Interviewer: The target is a WYL domain-containing protein from the Parcubacteria group: MNNEQILIEAIDNRRLVNFSYENQPIRRAAPHAIYISTAGNKNLDAYQFDGYSQSGNLPDWRNFLLDKIQSLEISTENFEIARGYKSHSPKYNRSIHKI

The starting antibody Fv, numbered sequentially along each chain, is: VH: EVQLVESGGGLVQPGGSLRLSCAASGFTFSDYAMSWVRQAPGKGPEWVANIFGRTGLTHYVDSVKGRFTISRDNAKNSLYLQMNSLRAEDTAVYYCAREEKLSLYFAYWGQGTLVTVSS VL: DIQMTQSPSSLSASVGDRVTVTCRASEFIDDLLNWYQQKPGKAPKVLIYAADNLESGVPSRFSGSGSGTDFTLTISSLQPEDFATYYCQQGKKDPYTFGQGTKLEIK

Backbone model:
């Protein structure tokens, strides 16, 4: 099962996910939207609560390339839709799946 | 219209086995996580297990782990609960319930099937 | 596991009364709290989801409030069909746990 299908399931069930990004330590985040960027890449917008963060500013929004997500697992914990999520943002004009 | 119909309940001795079925209709079954929720006489409901529609990932309450197996057949729109090593405390009405997308509650329940575990 | 404690266990009220039922979670569950009504011989029926959202087709006399650990279901003016048992249920993490119930009886 590929990352896209796992993320669709997590979004539909409002499940937190755990994953490594670009071979870095594990992150825990709330996936909100999967979409195709203006560059043509599949992206995930997720609200990250903890785990690896180069900036250290958590919790906060992060953008991830689907192709660089590794070891993706659906958590047993559900999330509240993050404050500031704008489902109608033009950013998501080519959505694959979103809240 | 969404319909969920449980079957397979009955009387069984402690240590026995039983297989419950739930026939689903009126929605795209594979899009939804499905749960079994049981209710012992005079008690509140107890969530037992669920299974995701796409990944098939399963979760169980601790009291049934290793004894019960939830499964689904998306081609047949059917949910199952294989119950092994049954105990008196497993006596309950067993409900099939659909987990709602994005909202994390159970809007649709079957009418339930009674399981009685008694010598 | 997240334990859900309802109060009161039972109460008696008259048609037209305002009724309040409370539910307390053993840990923080955000707004992920649902309320169900159950009548004898029937499956539970959802009334309120995510603390304060009224399910389609449920009368507006039902309302929910709260967040975090403390939640309330209110019936503003009891009707004869509201005499039932009420359950809260947390949706924060599995196992999804229910309260022990509040039985609402006619006075």
């Amino acid at each position: 099962m590929n990352n896209e299908q796992i993320l669709i399931e997590a979004i539909d069930n409002r499940r937190l996910v755990n994953f490594s990004y670009e071979n870095q330590p594990i992150r825990r985040a709330a996936p909100h939207a999967i979409y195709i960027s203006t560059a043509g890449n599949k992206n995930l917008d997720a609200y990250q609560f903890d785990g690896y963060s180069q900036s250290g500013n958590l919790p906060d929004w992060r953008n991830f390339l689907l192709d660089k997500i590794q070891s993706l697992e659906i958590s047993t914990e559900n999330f509240e839709i993050a404050r500031g999520y704008k489902s109608h943002s033009p950013k998501y004009n080519r959505s694959i799946h979103k809240i | 219209e969404v319909q969920l119909v449980e079957s397979g309940g009955g009387l069984v001795q402690p240590g026995g086995s039983l297989r419950l079925s739930c026939a689903a209709s009126g929605f795209t079954f594979s899009d939804y996580a499905m749960s079994w929720v049981r209710q012992a006489p005079g008690k509140g409901p107890e969530w037992v297990a669920n299974i995701f529609g796409r990944t098939g990932l399963t979760h169980y309450v601790d009291s049934v782990k290793g004894r019960f197996t939830i499964s689904r057949d998306n081609a047949k729109n059917s949910l199952y609960l294989q119950m092994n090593s049954l105990r008196a405390e497993d006596t309950a009405v067993y409900y099939c319930a659909r987990e709602e997308k994005l909202s994390l509650y159970f809007a649709y329940w079957g009418q339930g099937t009674l399981v009685t575990v008694s010598s | 596991d997240i334990q859900m404690t309802q109060s009161p266990s039972s109460l008696s009220a008259s048609v037209g009364d305002r009724v309040t039922v409370t539910c307390r979670a053993s840990e923080f569950i955000d707004d992920l709290l649902n309320w169900y009504q159950q009548k004898p011989g029937k499956a539970p029926k959802v009334l309120i989801y995510a603390a304060d959202n009224l399910e389609s087709g449920v009368p507006s006399r039902f309302s929910g409030s709260g967040s975090g650990t403390d939640f309330t279901l209110t019936i503003s003016s009891l009707q004869p069909e509201d005499f039932a048992t009420y359950y809260c249920q947390q949706g924060k993490k599995d196992p999804y746990t229910f309260g022990q119930g509040t039985k609402l009886e006619i006075k």

Designer: All structures and binding effects here are computational predictions, with no experimental measurements behind them.

Interviewer: The first design is VL D31L+L32A. VL D31 sits near the like charge of target E80, and VL L32 rests against target N78. What happens?

Designer: It is expected to be a weaker binder than the start. Neither new residue holds a steady contact, so lost packing may outweigh any relief from repulsion.

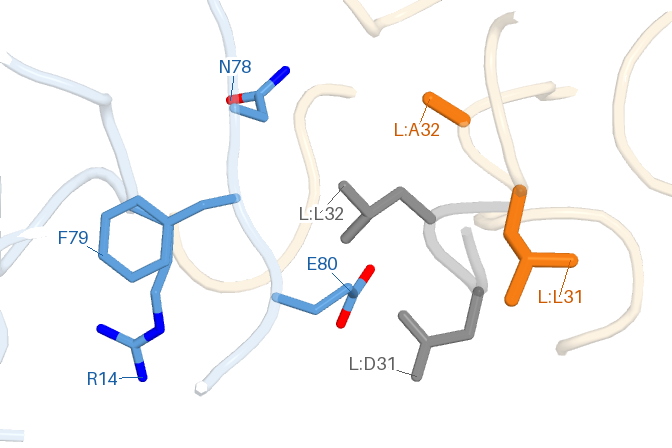
VL D31L+L32A near target N78, F79 and E80, with old side chains gray, new ones orange and target residues blue. Each close-up shows one of several predicted models, with close polar atoms joined by dashes; a bond that most other predictions lack is treated as absent in the text.

Interviewer: Next is VH L102E + VL K93H. The leucine, in CDR-H3, contacts target I11 and D12 and hydrogen-bonds through its backbone to D12 and R14. The lysine only grazes target T76 to N78.

Designer: Predicted binding is about the same, so the start remains the working design. VH E102 merely brushes target R14, while VL H93 settles against target E77. A loss and a gain may cancel.

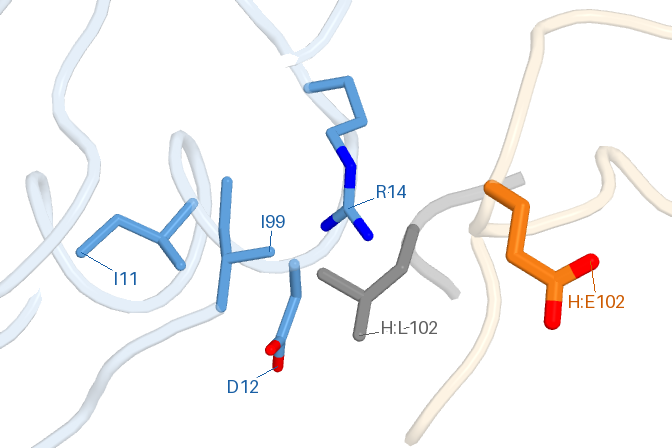
VH L102E with target I11, D12, R14 and I99.

Interviewer: What about VH G53K + VL L32R, replacing a glycine that skims target E9 and the leucine on target N78?

Designer: This is expected to be a far weaker binder. No reliable bound arrangement emerges, so there are no contacts to interpret. Either long, charged side chain might be hard to accommodate.

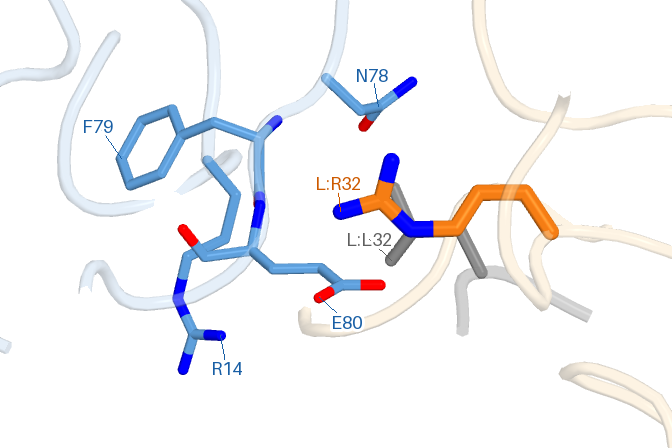
VL L32R with target R14, N78, F79 and E80.

Interviewer: And VH L104V alone? That leucine lies against target N13 and N78.

Designer: We expect a weaker binder. Valine hardly reaches target R15 and N78, and neighbouring VH L102 loses its hydrogen bond to target R14. Leucine's extra length probably helps seat the loop.

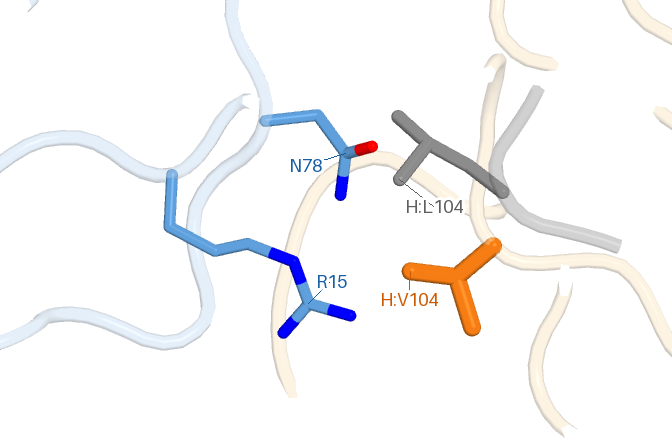
VH L104V with target R15 and N78, the old binder laid onto the new pose.

Interviewer: Suppose VH L104V comes with VL D31Y, replacing the aspartate near target E80.

Designer: The pair is also expected to be a weaker binder than the start. Tyrosine leans on target E80, but apparently cannot make up for the valine's sparse contacts.

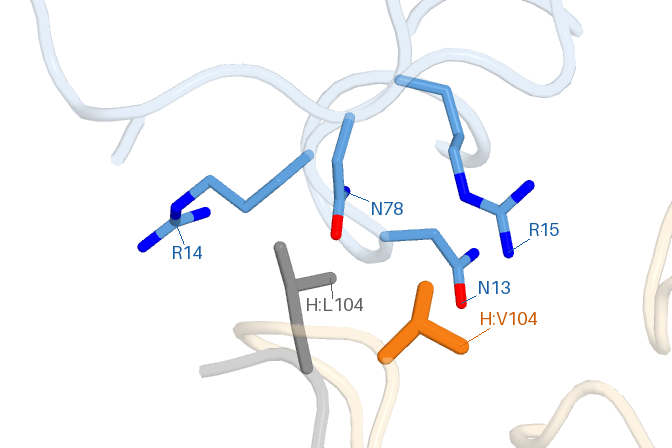
VH L104V with target N13, R14, R15 and N78.

Interviewer: Now VL D30E+G91A. The aspartate touches target E80 despite their like charges, and the glycine's backbone hydrogen-bonds to target N78.

Designer: This is expected to be a far stronger binder, and it becomes the working design. Both positions keep their contacts, while VH G53 gains a backbone hydrogen bond to target E9 and VL K92 loses one to target N78. That hardly explains so large a gain. Alanine may stiffen CDR-L3, but neither mutation can be credited alone.

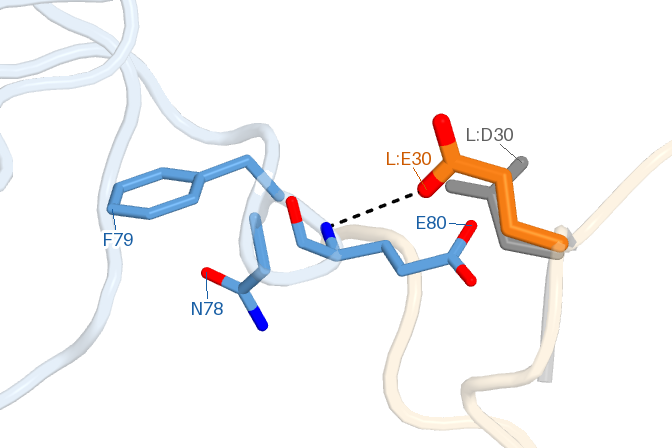
VL D30E with target N78, F79 and E80.

Interviewer: On that background comes VH L57I+L102D+L104I. In order, these leucines touch target I74; I11, D12 and I99; and R14 and N78.

Designer: The prediction is a much weaker binder. Both isoleucines still find packing partners. VH D102 forms a salt bridge with target R14, but loses the leucine's nonpolar contacts and backbone hydrogen bonds. That may be a poor trade, though the three mutations cannot be separated.

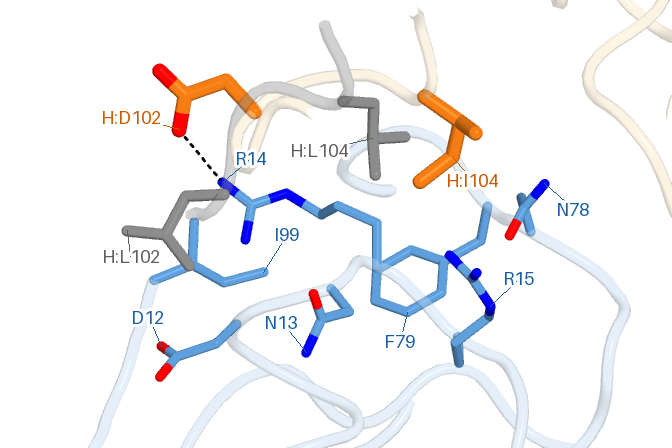
VH L102D+L104I with target D12 to R15, N78, F79 and I99.

Interviewer: How does VH G53D+L57G fare? The glycine's backbone bonds to target E9, and the leucine covers target I74.

Designer: It is expected to be a far weaker binder than the working design. VH D53 keeps that bond and adds one to target N13, but presses a negative charge against target E9. VH G57 lets go of target I74. Repulsion and lost packing could both contribute.

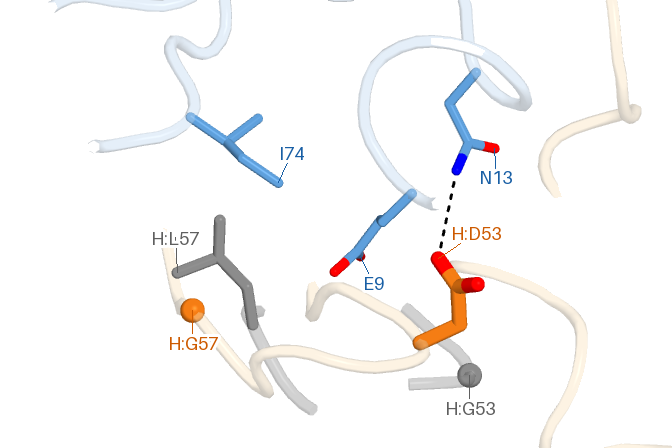
VH G53D+L57G with target E9, N13 and I74.

Interviewer: What does VL A91L do, where alanine's backbone bonds to target N78?

Designer: It gives what is expected to be a stronger binder, and is carried forward. The bond persists, and in CDR-L1, VL D31 gains a backbone hydrogen bond to target E80 while VL L32 packs against that residue. Leucine adds no target contact itself, so it may act by positioning the neighbouring loop.

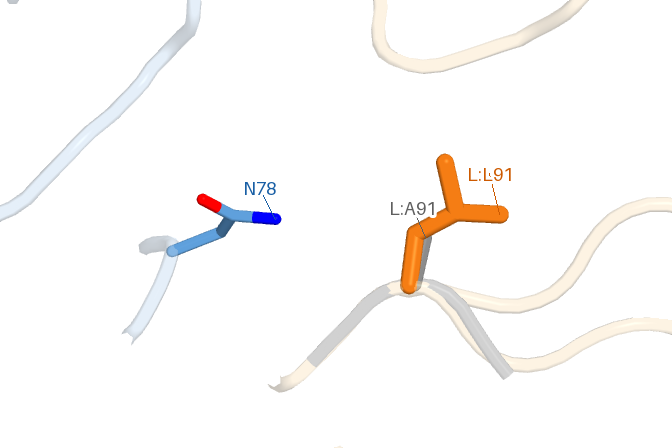
VL A91L with target N78.

Interviewer: Then there is VL Y96Q. The tyrosine hydrogen-bonds to target R15 and N78.

Designer: Here a far weaker binder is expected. Glutamine makes neither bond, and VH L102 loses its hold on target I11, D12 and I99. The rigid ring probably both places the hydroxyl and supports CDR-H3.

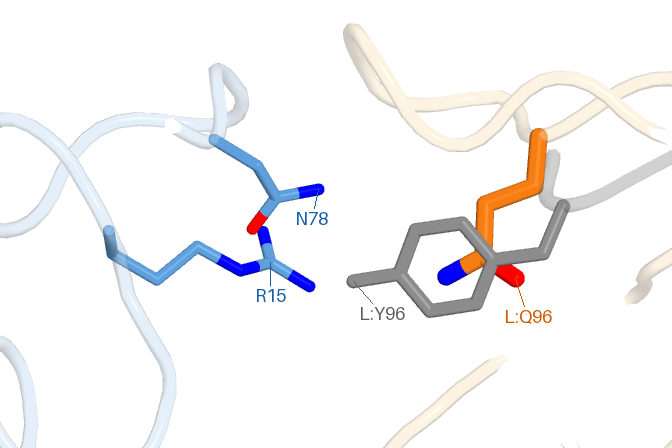
VL Y96Q with target R15 and N78.

Interviewer: Consider VH A33G+G56S+L102D. The alanine and glycine lightly touch target N13 and E9, respectively. The leucine meets target I11 and I99, with backbone bonds to D12 and R14.

Designer: This too is expected to be a much weaker binder. VH G33 has no steady contact, and VH S56 adds none. VH D102 again pairs with target R14 while giving up both isoleucines. The recurrence casts suspicion on aspartate, although it never appears alone.

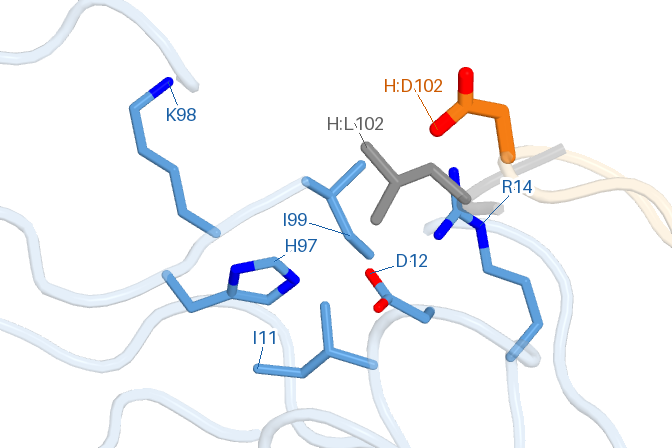
VH L102D with target I11, D12, R14, K98 and I99.

Interviewer: What of VH F52L + VL D31S+D94L? The phenylalanine touches target E9, N13 and R15. VL D31 lies against target E80, and VL D94 makes a salt bridge with target R15.

Designer: The combination is expected to be a stronger binder and becomes the working design. VH L52 contacts target E9 and I74. VL S31 keeps a backbone bond to target E80 and adds another hydrogen bond, without the repulsion. VL L94 lies on target T76 and bonds to it backbone to backbone. Together these seem to outweigh losing the salt bridge and VL Y96's bond to target R15.

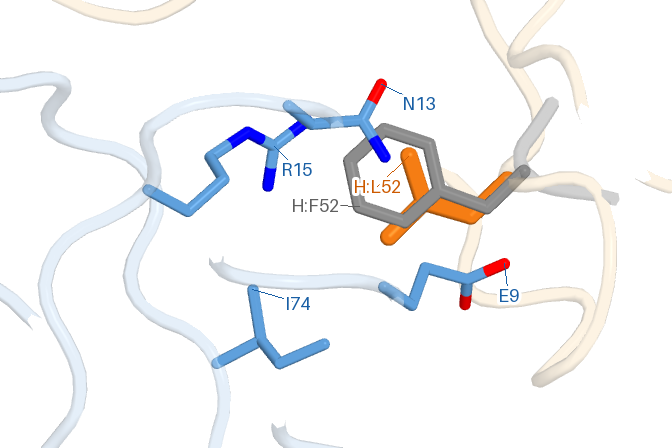
VH F52L with target E9, N13, R15 and I74.

Interviewer: Next, VH L102I + VL S31A. The leucine still sits on target I11 and I99, and the serine bonds to target E80.

Designer: Expected binding is essentially unchanged, and the working design stays. Isoleucine preserves the packing and backbone bonds, adding contact with target D12. Alanine retains only the backbone bond to target E80, suggesting that serine's hydroxyl is dispensable.

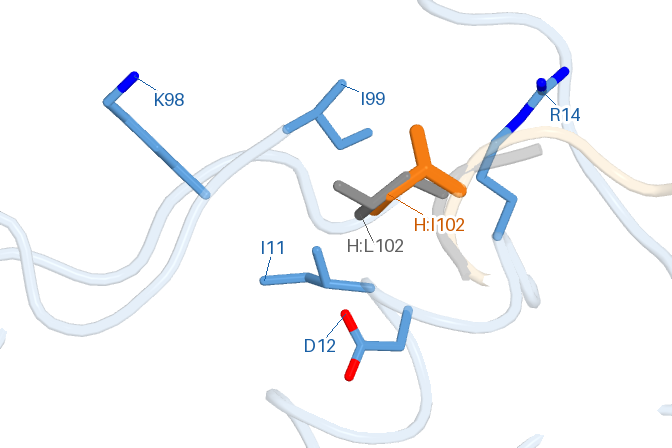
VH L102I with target I11, D12, R14, K98 and I99.

Interviewer: And VH A33Y+L52G? The alanine is just within reach of target N13, and the leucine contacts target E9 and I74.

Designer: A weaker binder is expected. Tyrosine hydrogen-bonds to target E9 and touches N13 and R15, but glycine abandons target I74. The new polar contacts may not repay that loss.

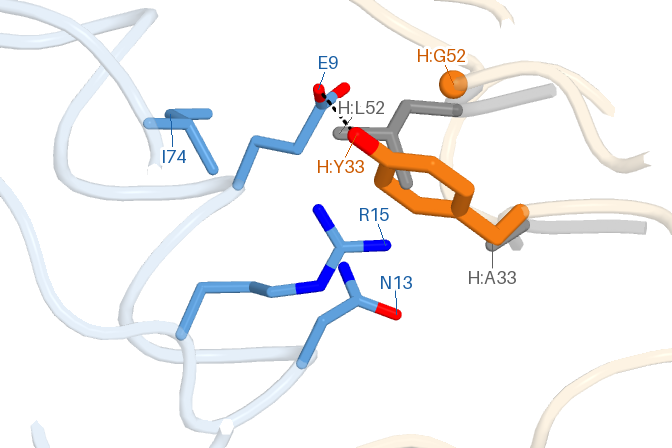
VH A33Y+L52G with target E9, N13, R15 and I74.

Interviewer: What about VH E99L, where the glutamate scarcely touches target N13?

Designer: Predicted binding stays about level, so it is not kept. Leucine is just as marginal a contact, which may be why removing the charge matters little.

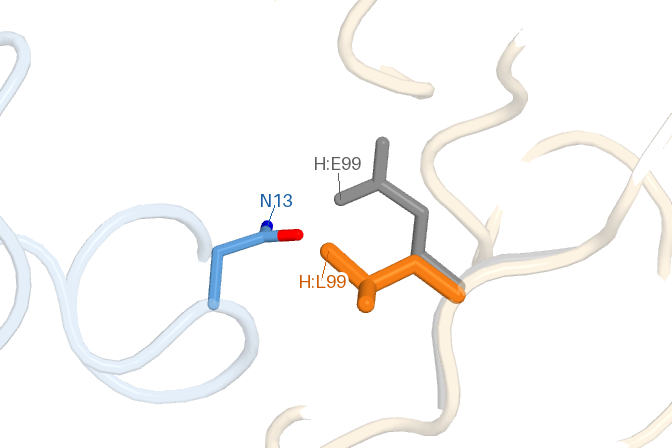
VH E99L with target N13.

Interviewer: Which design comes out best overall?

Designer: The one carrying VH F52L and VL D30E+D31S+G91L+D94L. It has a confidently modelled interface and is expected to be a far stronger binder than the start.

Its sequence is: VH: EVQLVESGGGLVQPGGSLRLSCAASGFTFSDYAMSWVRQAPGKGPEWVANILGRTGLTHYVDSVKGRFTISRDNAKNSLYLQMNSLRAEDTAVYYCAREEKLSLYFAYWGQGTLVTVSS VL: DIQMTQSPSSLSASVGDRVTVTCRASEFIESLLNWYQQKPGKAPKVLIYAADNLESGVPSRFSGSGSGTDFTLTISSLQPEDFATYYCQQLKKLPYTFGQGTKLEIK

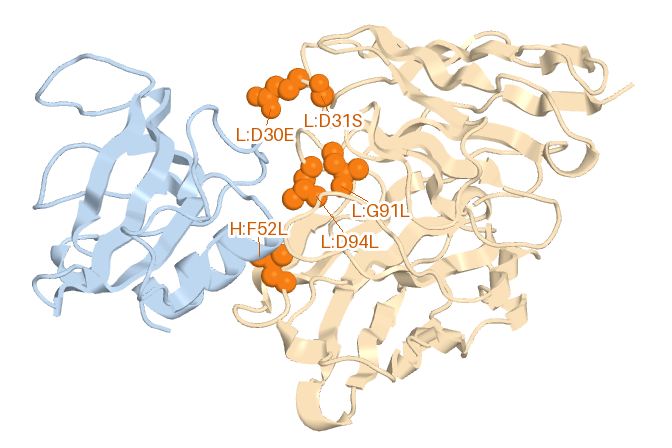
The final complex, with the target pale blue, the binder pale orange and side chains that differ from the start as orange spheres.

Interviewer: So what does this target want from a binder?

Designer: The predictions favor backbone hydrogen bonds supported by nonpolar packing. Target E9 takes bonds from VH G53, R54 and T55, with leucines at VH 52 and 57 covering target I74. VH 102 suits leucine or isoleucine against target I11 and I99, and VH 104 favors leucine over valine.

Along target T76 to E80, they favor leucine at VL 32, 91 and 94, tyrosine at VL 96 and a small neutral residue at VL 31. VL K92 pairs with target E77, and VL E30 is accommodated beside target E80 despite its charge.

They disfavor shortening VH L104 or replacing VL Y96 with glutamine. With less certainty, since these mutations come in combinations, they also argue against charge at VH 53, aspartate at VH 102, and trimming the leucines at VH 52, VH 57 or VL 32.